# Design review: a helical minibinder for Listeria Lin0861

The starting design is an 88-residue minibinder whose two helices lie against the Lin0861 protein of Listeria.

Target sequence: MNNYVKVHQPLNVDLRTQKTQTKLYTVLERFYVEDRTFESISIKDLCEQARVSRATFYRHHKEIIQVIEVQILRTMQYFSLEFDQIILTKENIQRLILRTIQKNPLLFQVIFWSRAENIFIDVVSGEILRISLLKEVSFSDSKFMPNCFARMILSLAAEIQQSNKDYTNDQLVELIQEAARFLQK

Starting binder sequence: MSREELEELARLLQRQFKDFYEEAQEFFKSEEEAIERKEEEGGGDEEVEKQKEVLKEYKEAFEAMFELFVKLLSALREKIREEEEEEE

Here is the predicted structure of the unmutated complex.
């Protein structure tokens, strides 16, 4: 099987497509907050609540999980753009990671709720690998470090979510903010 | 989640960190050795220098993420300990 994430036709699309994606994803976050079961959500209901026609939905997606896949890709591409602009130090990399998590507070919860863990790994590792190939560098196992980075992020988010059953969301946010304050020093 | 379950979670997270570290070090060692062989065969050209640069970037990114994992795990374990003391 090809280990690359398929090239997404993606994020060179116009503003209307970006707004459509935002509408769809925002409704999925709301369904999560409302404690809906992901598998019970119909494309009809999603589209009605997002005020997006089903024809428009099918122009971009084949199934609901792909709305989440595209959201992961958008987040990773914004991260990559910022990564290219920072001075590459340990502290700046850590700040960027934490800021990205803080700006997307429900993303990992939606990933776990929808069972999109493998999609997350594939998208993130694929984007890291694609960037390496654009730099004209390959290693004997070119997917190893991209996969390692994706799994490290997902594993941390999974463990934080697991602890959340014994902590409120405020307590988890406090833990993340404590680490961020440490890194600013 | 019970205290026993939280302690098992922390142990699993710590083990995952160790596994990530060992796997990454094996990768770095293997790729460094491959680069050295290319240089011994007279291939010390632009491709080899690009490989060295990207490998260095991977090492720096890995160390940054690994340290972040350790800091967040430490903060989580401290919070668990504080809650246990309040319950007693």
């Amino acid at each position: 099987m090809n280990n690359y994430v398929k090239v997404h036709q993606p994020l060179n699309v116009d503003l209307r497509t970006q707004k459509t994606q935002t509408k769809l994803y925002t409704v999925l976050e709301r369904f999560y907050v409302e404690d809906r079961t992901f598998e019970s959500i119909s494309i009809k209901d999603l589209c009605e609540q997002a005020r997006v026609s089903r024809a428009t939905f099918y122009r971009h997606h084949k199934e609901i999980i792909q709305v989440i896949e595209v959201q992961i890709l958008r987040t990773m591409q914004y991260f990559s753009l910022e990564f290219d602009q920072i001075i590459l130090t340990k502290e700046n990399i850590q700040r960027l990671i934490l800021r990205t998590i803080q700006k997307n507070p429900l993303l990992f919860q939606v990933i776990f709720w929808s069972r999109a863990e493998n999609i997350f790994i594939d998208v993130v590792s694929g984007e890291i690998l694609r960037i390496s190939l654009l730099k004209e560098v390959s290693f004997s196992d070119s997917k190893f470090m991209p996969n390692c980075f994706a799994r490290m992020i997902l594993s941390l988010a999974a463990e934080i979510q697991q602890s959340n059953k014994d902590y409120t969301n405020d307590q988890l946010v406090e833990l993340i903010q404590e680490a961020a304050r440490f890194l600013q020093k | 989640m019970s205290r026993e379950e939280l302690e098992e979670l922390a142990r699993l997270l710590q083990r995952q960190f160790k596994d990530f570290y060992e796997e990454a070090q094996e990768f770095f060692k293997s790729e460094e050795e491959a680069i050295e062989r290319k240089e011994e065969e007279g291939g010390g050209d632009e491709e080899v220098e690009k490989q060295k640069e990207v490998l260095k970037e991977y090492k720096e990114a890995f160390e940054a993420m690994f340290e972040l994992f350790v800091k967040l795990l430490s903060a989580l374990r401290e919070k668990i300990r504080e809650e246990e003391e309040e319950e007693e």

Binder helix 1 runs from target E159 past M152 and M145 to a loop carrying F139 and S140. Helix 2 returns from that loop across a hydrophobic surface around target F149 and L156, passing K90 and Q94 on its way to L175. All structures are predicted, and the binding outcomes are computed from them rather than measured.

## E to R at position 31

Binder E31, in helix 1, rests against target F139 and hydrogen bonds to S140, including its backbone. The mutation is predicted to be severely damaging, and E31 stays. The mutant cannot be placed reliably on the target, possibly because arginine cannot accept hydrogen bonds as a carboxylate does.

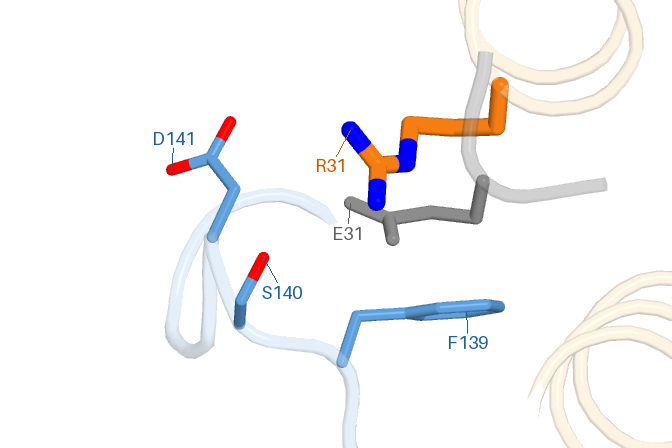
E to R at position 31, with the old side chain gray, the new one orange, and target F139, S140 and D141 blue. Here and below, any dashes link polar atoms that lie close in one sampled model; a bond that most other predictions lack is treated as absent in the text.

## K to F at position 50 and V to I at position 54

In helix 2, binder K50 forms a salt bridge with target E136, while V54 touches target V137 and F139. Together the mutations are predicted to destabilize the complex greatly, and neither is kept. No dependable binding geometry emerges. Losing the charge pair or crowding the loop could be responsible.

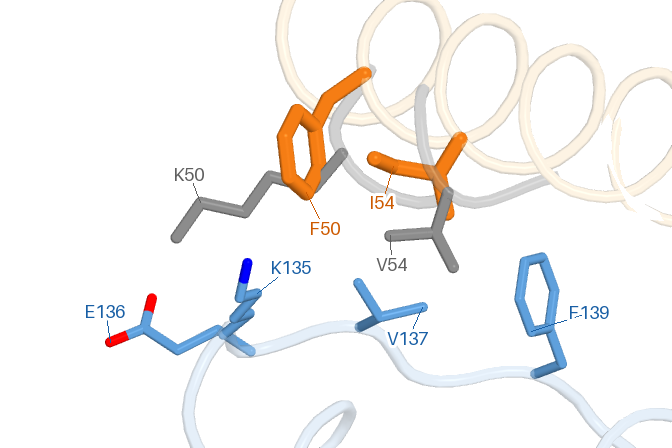
K to F at position 50 and V to I at position 54, beside target K135, E136, V137 and F139.

## F to Y at position 27 and M to L at position 65

Binder F27, in helix 1, contacts target F139, F144 and M145. M65, in helix 2, meets target I97, F149, M152 and I153. The pair is predicted to be advantageous, making this mutant the best design so far.

Y27 stays against target F144 and M145 and hydrogen bonds to the D141 backbone, as binder E31 now does too. L65 touches target M152 and I153. The added hydroxyl plausibly secures the loop, although its effect cannot be separated from the leucine's.

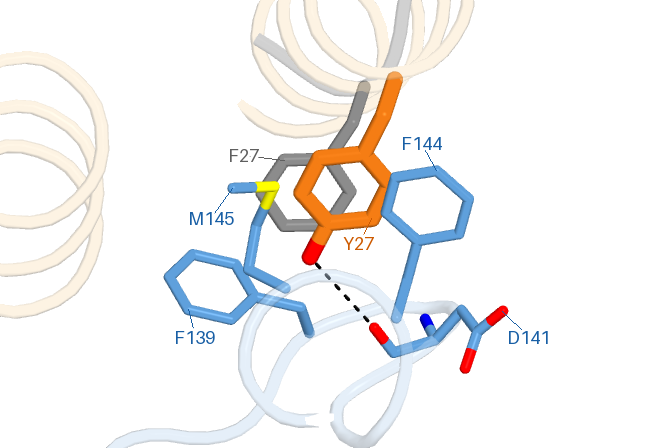
F to Y at position 27, with target F139, D141, F144 and M145.

## S to R at position 2, L to D at position 13 and L to D at position 68

Binder S2 has no lasting contact, L13 lies on target L156 and E159, and L68 meets target Q94, I97 and L98. The prediction is strongly damaging, so the mutations are dropped. The binder sits differently, with R2 and D13 unengaged and D68 beside target F182 and L183. Charges replacing leucines on the binding face probably disfavor the original arrangement.

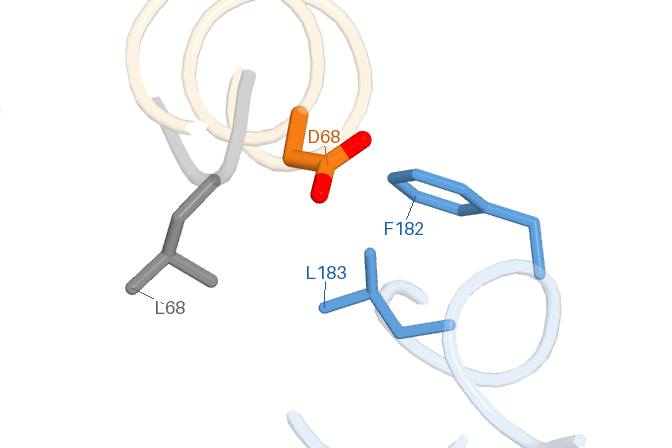
L to D at position 68 near target F182 and L183, with the old binder laid onto the new pose.

## F to N at position 17

Binder F17, in helix 1, leans on target L156. Asparagine is predicted to be tolerated, with no clear gain, so F17 remains. N17 makes no consistent contact, which suggests that the ring contributes little in this design.

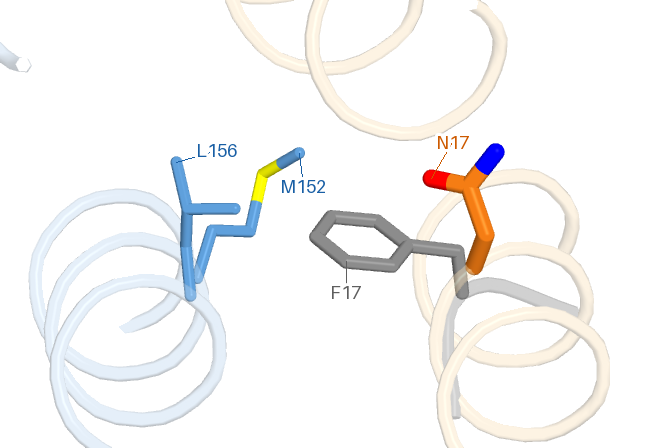
F to N at position 17, with target M152 and L156.

## Y to T at position 27 and K to H at position 71

Binder Y27 bonds to the target D141 backbone and touches F144 and M145, while binder K71 lies against target F182 and L183. A large destabilization of the complex is predicted, and the mutant is set aside. Its placement is uncertain. Threonine is probably too short to replace tyrosine's ring and hydroxyl, though the histidine may also contribute.

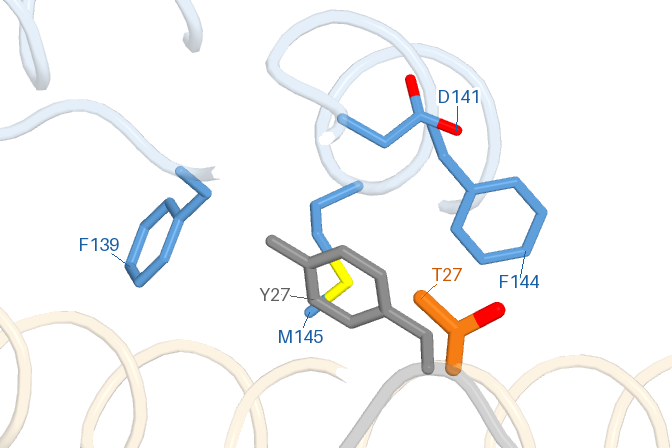
Y to T at position 27, with target F139, D141, F144 and M145.

## Y to K at position 58, A to N at position 64 and L to Y at position 76

Along helix 2, Y58 contacts target F139, M145 and F149, and L76 touches target L175. Binder A64 sits against target K90 and I93, its backbone bonded to Q94. This combination is predicted to be highly damaging and is discarded. With no trustworthy pose the cause is unclear, but a lysine charge in a hydrophobic cluster is a likely cost.

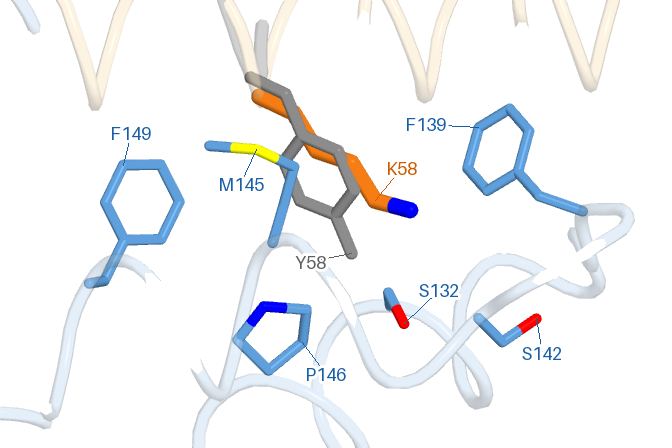
Y to K at position 58, laid onto the earlier design's pose, with target residues including F139, M145 and F149.

## L to W at position 65

Binder L65 nestles against target M152 and I153. Tryptophan is predicted to destabilize the complex severely, so leucine is retained. The mutant finds no convincing fit. A site that accommodates methionine or leucine probably lacks room for a rigid indole.

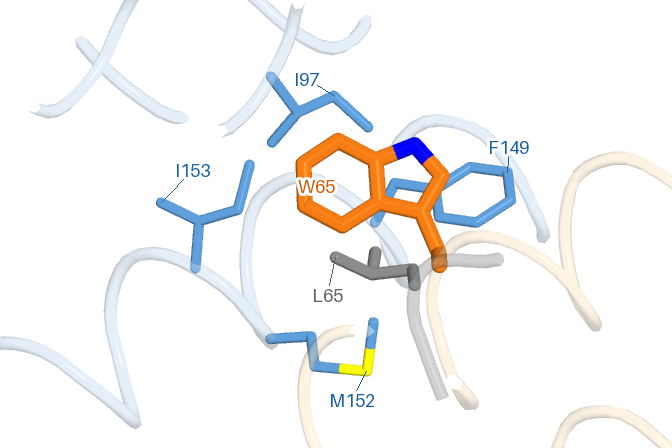
L to W at position 65, with target I97, F149, M152 and I153.

## E to R at position 5, Y to F at position 58 and L to Q at position 72

Binder E5 has no regular partner, Y58 sits among target F139, M145 and F149, and L72 touches target L156 and A179. These mutations are predicted to be very damaging, and none carries forward.

R5 remains free, F58 keeps the same neighbors, and Q72 retains only target L156. The binder shifts, and helix 1 loses contacts with target S155 and E159. A polar residue at position 72 may be the cause, but the missing hydroxyl and the charge reversal are not excluded.

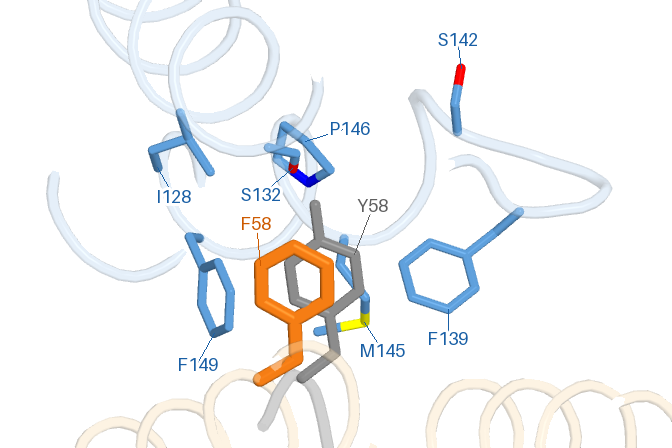
Y to F at position 58, with target residues including S132, F139, M145 and F149.

## E to A at position 31

Binder E31 now touches target F139 and S140 and bonds to the backbones of S140 and D141. Alanine is predicted to be severely damaging, and glutamate stays. No reliable complex is obtained. Since a small neutral residue and a large positive one both fare badly, the carboxylate's hydrogen bonds probably matter in themselves.

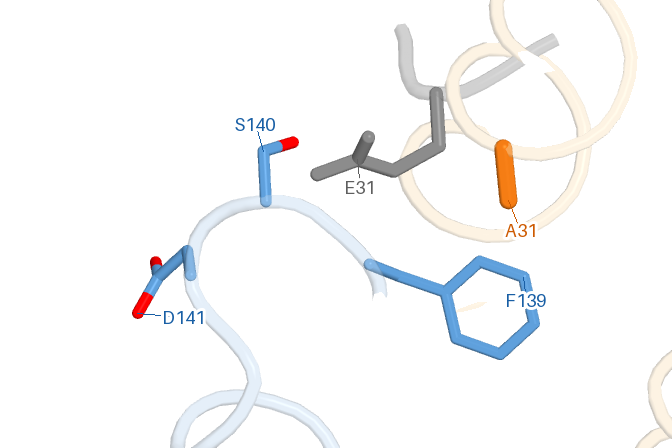
E to A at position 31, with target F139, S140 and D141.

## Q to N at position 16

Binder Q16, in helix 1, hydrogen bonds to target S155 and E159. Predicted stability is essentially unchanged by the mutation, and Q16 is kept. The shorter amide still reaches S155, so the bond to E159 appears dispensable.

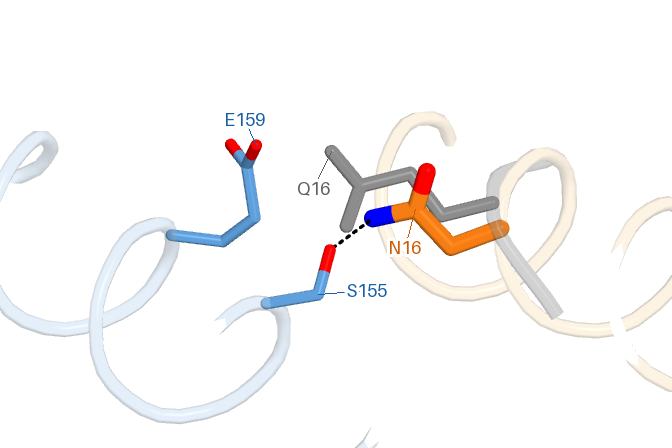
Q to N at position 16, with target S155 and E159.

## L to I at position 68

Binder L68 lies against target Q94, I97 and L98. Isoleucine is predicted to stabilize the complex and enters the best design so far.

I68 keeps target Q94 and L98 and trades I97 for L156. Branching nearer the backbone may suit this hydrophobic surface. However, contacts disappear elsewhere, including the bond from binder Q16 to target S155, so the contacts alone do not explain the gain.

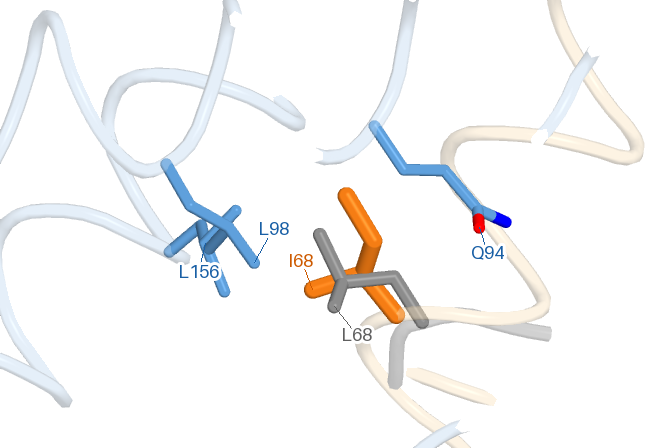
L to I at position 68 near target Q94, L98 and L156, with the old binder laid onto the new pose.

## K to R at position 50, A to I at position 61 and K to A at position 71

At this stage binder K50 touches target V137, A61 meets target F149, and K71 only grazes target A179. The mutant is predicted to be advantageous, and all three mutations carry forward.

R50 forms a salt bridge with target E136 and bonds to the K135 backbone. I61 reaches target F83 as well as F149, and A71 fits against target L175 and I176. Binder F17 gains contact with target M152 and L156 as binder F69 loses it. Better loop bonding and closer hydrophobic packing may both help.

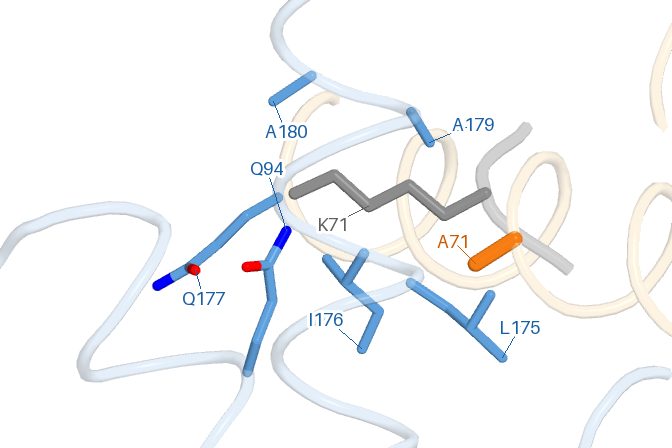
K to A at position 71, with target residues including L175, I176 and A179.

## E to I at position 60

Binder E60, in helix 2, touches target K90 and bonds to its backbone. The mutation is predicted to be tolerated but neutral, and is not adopted. I60 lies along target L88, T89 and K90, while binder E63 loses its salt bridge to K90. The new packing may simply offset the lost polar contacts.

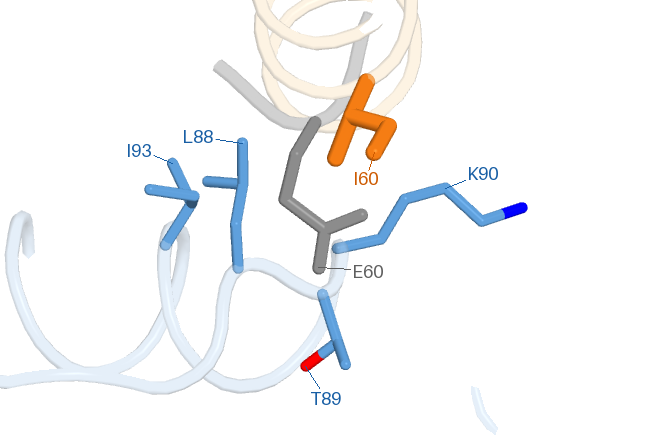
E to I at position 60, with target L88, T89, K90 and I93.

## E to R at position 67

Binder E67 forms a salt bridge with target K90, bonds to Q94 and touches A180. Reversing its charge is predicted to be damaging, so E67 stays. R67 keeps the Q94 bond and pairs with target E91, but brings a positive charge close to K90. That repulsion, along with the lost bond from binder A64 to target Q94, probably outweighs the new pairing.

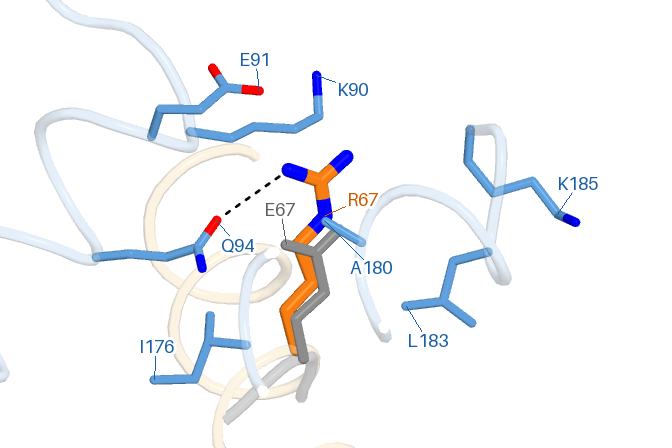
E to R at position 67, with target residues including K90, E91 and Q94.

## Q to N at position 51, V to G at position 54 and A to L at position 75

Binder Q51 bonds to the target S138 backbone and touches F139. V54 contacts target V137 and F139, and A75 meets target Y167. Together the mutations are predicted to stabilize the complex, and they are kept.

N51 bonds to both the backbone and side chain of target S138, which also gains a bond from binder E47. G54 only brushes the loop, while L75 spans target Y167 and L175. Smaller residues may let the loop settle closer as leucine adds packing farther along, but no single mutation can be credited.

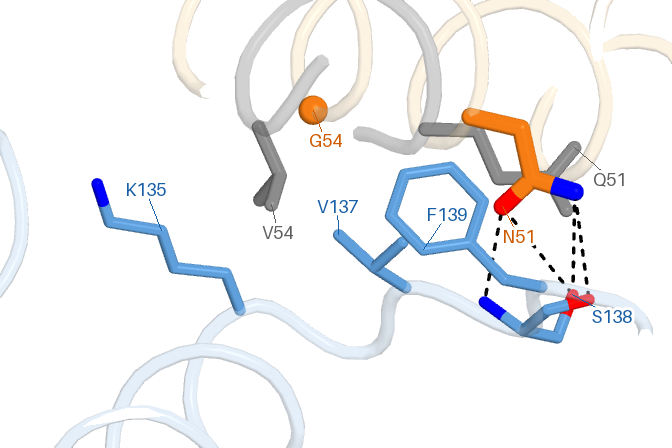
Q to N at position 51 and V to G at position 54, with target K135, V137, S138 and F139.

## The final design

This last mutant is the best overall, with a confidently modelled interface and a complex predicted to be far more stable than the starting one.

Final binder sequence: MSREELEELARLLQRQFKDFYEEAQEYFKSEEEAIERKEEEGGGDEEVERNKEGLKEYKEIFEALFEIFVALLSLLREKIREEEEEEE

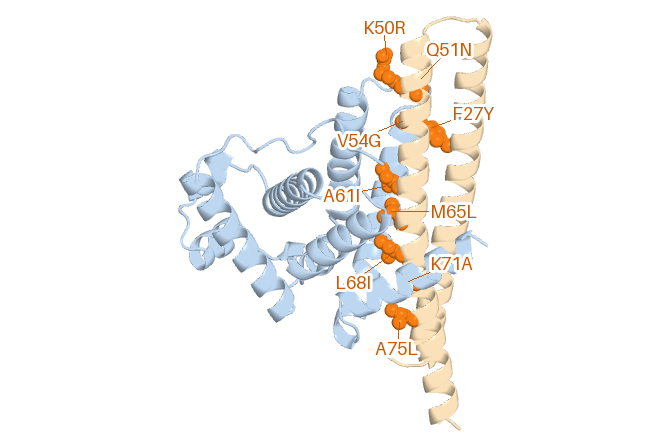
The whole final complex, with the target pale blue, the binder pale orange, and side chains that differ from the start as orange spheres.

## What this target wants from a binder

The predictions favor hydrogen bonds to the target loop from E136 to D141. Glutamate at binder position 31 has the clearest support. Binder Y27, R50 and N51 also bond to this loop, though each arrives with other mutations.

On the target's hydrophobic surface, they favor nonpolar side chains of the right size. Binder F20, Y58 and F62 provide aromatic cover for target M145, F149 and M152, and leucine at 65 and isoleucine at 68 fit alongside. Binder I61, A71 and L75 extend the packing, with support only from combined mutations. Near target K90, glutamate is preferred to arginine at binder position 67, while positions 16, 17 and 60 each tolerate the one substitution tried.

The predictions argue against removing the carboxylate at 31, placing tryptophan at 65 or putting a positive charge at 67. Less directly, they disfavor losing the ring at 27, adding hydrophobic bulk at 50 and 54, and introducing charged or polar replacements at 13, 58, 68 and 72.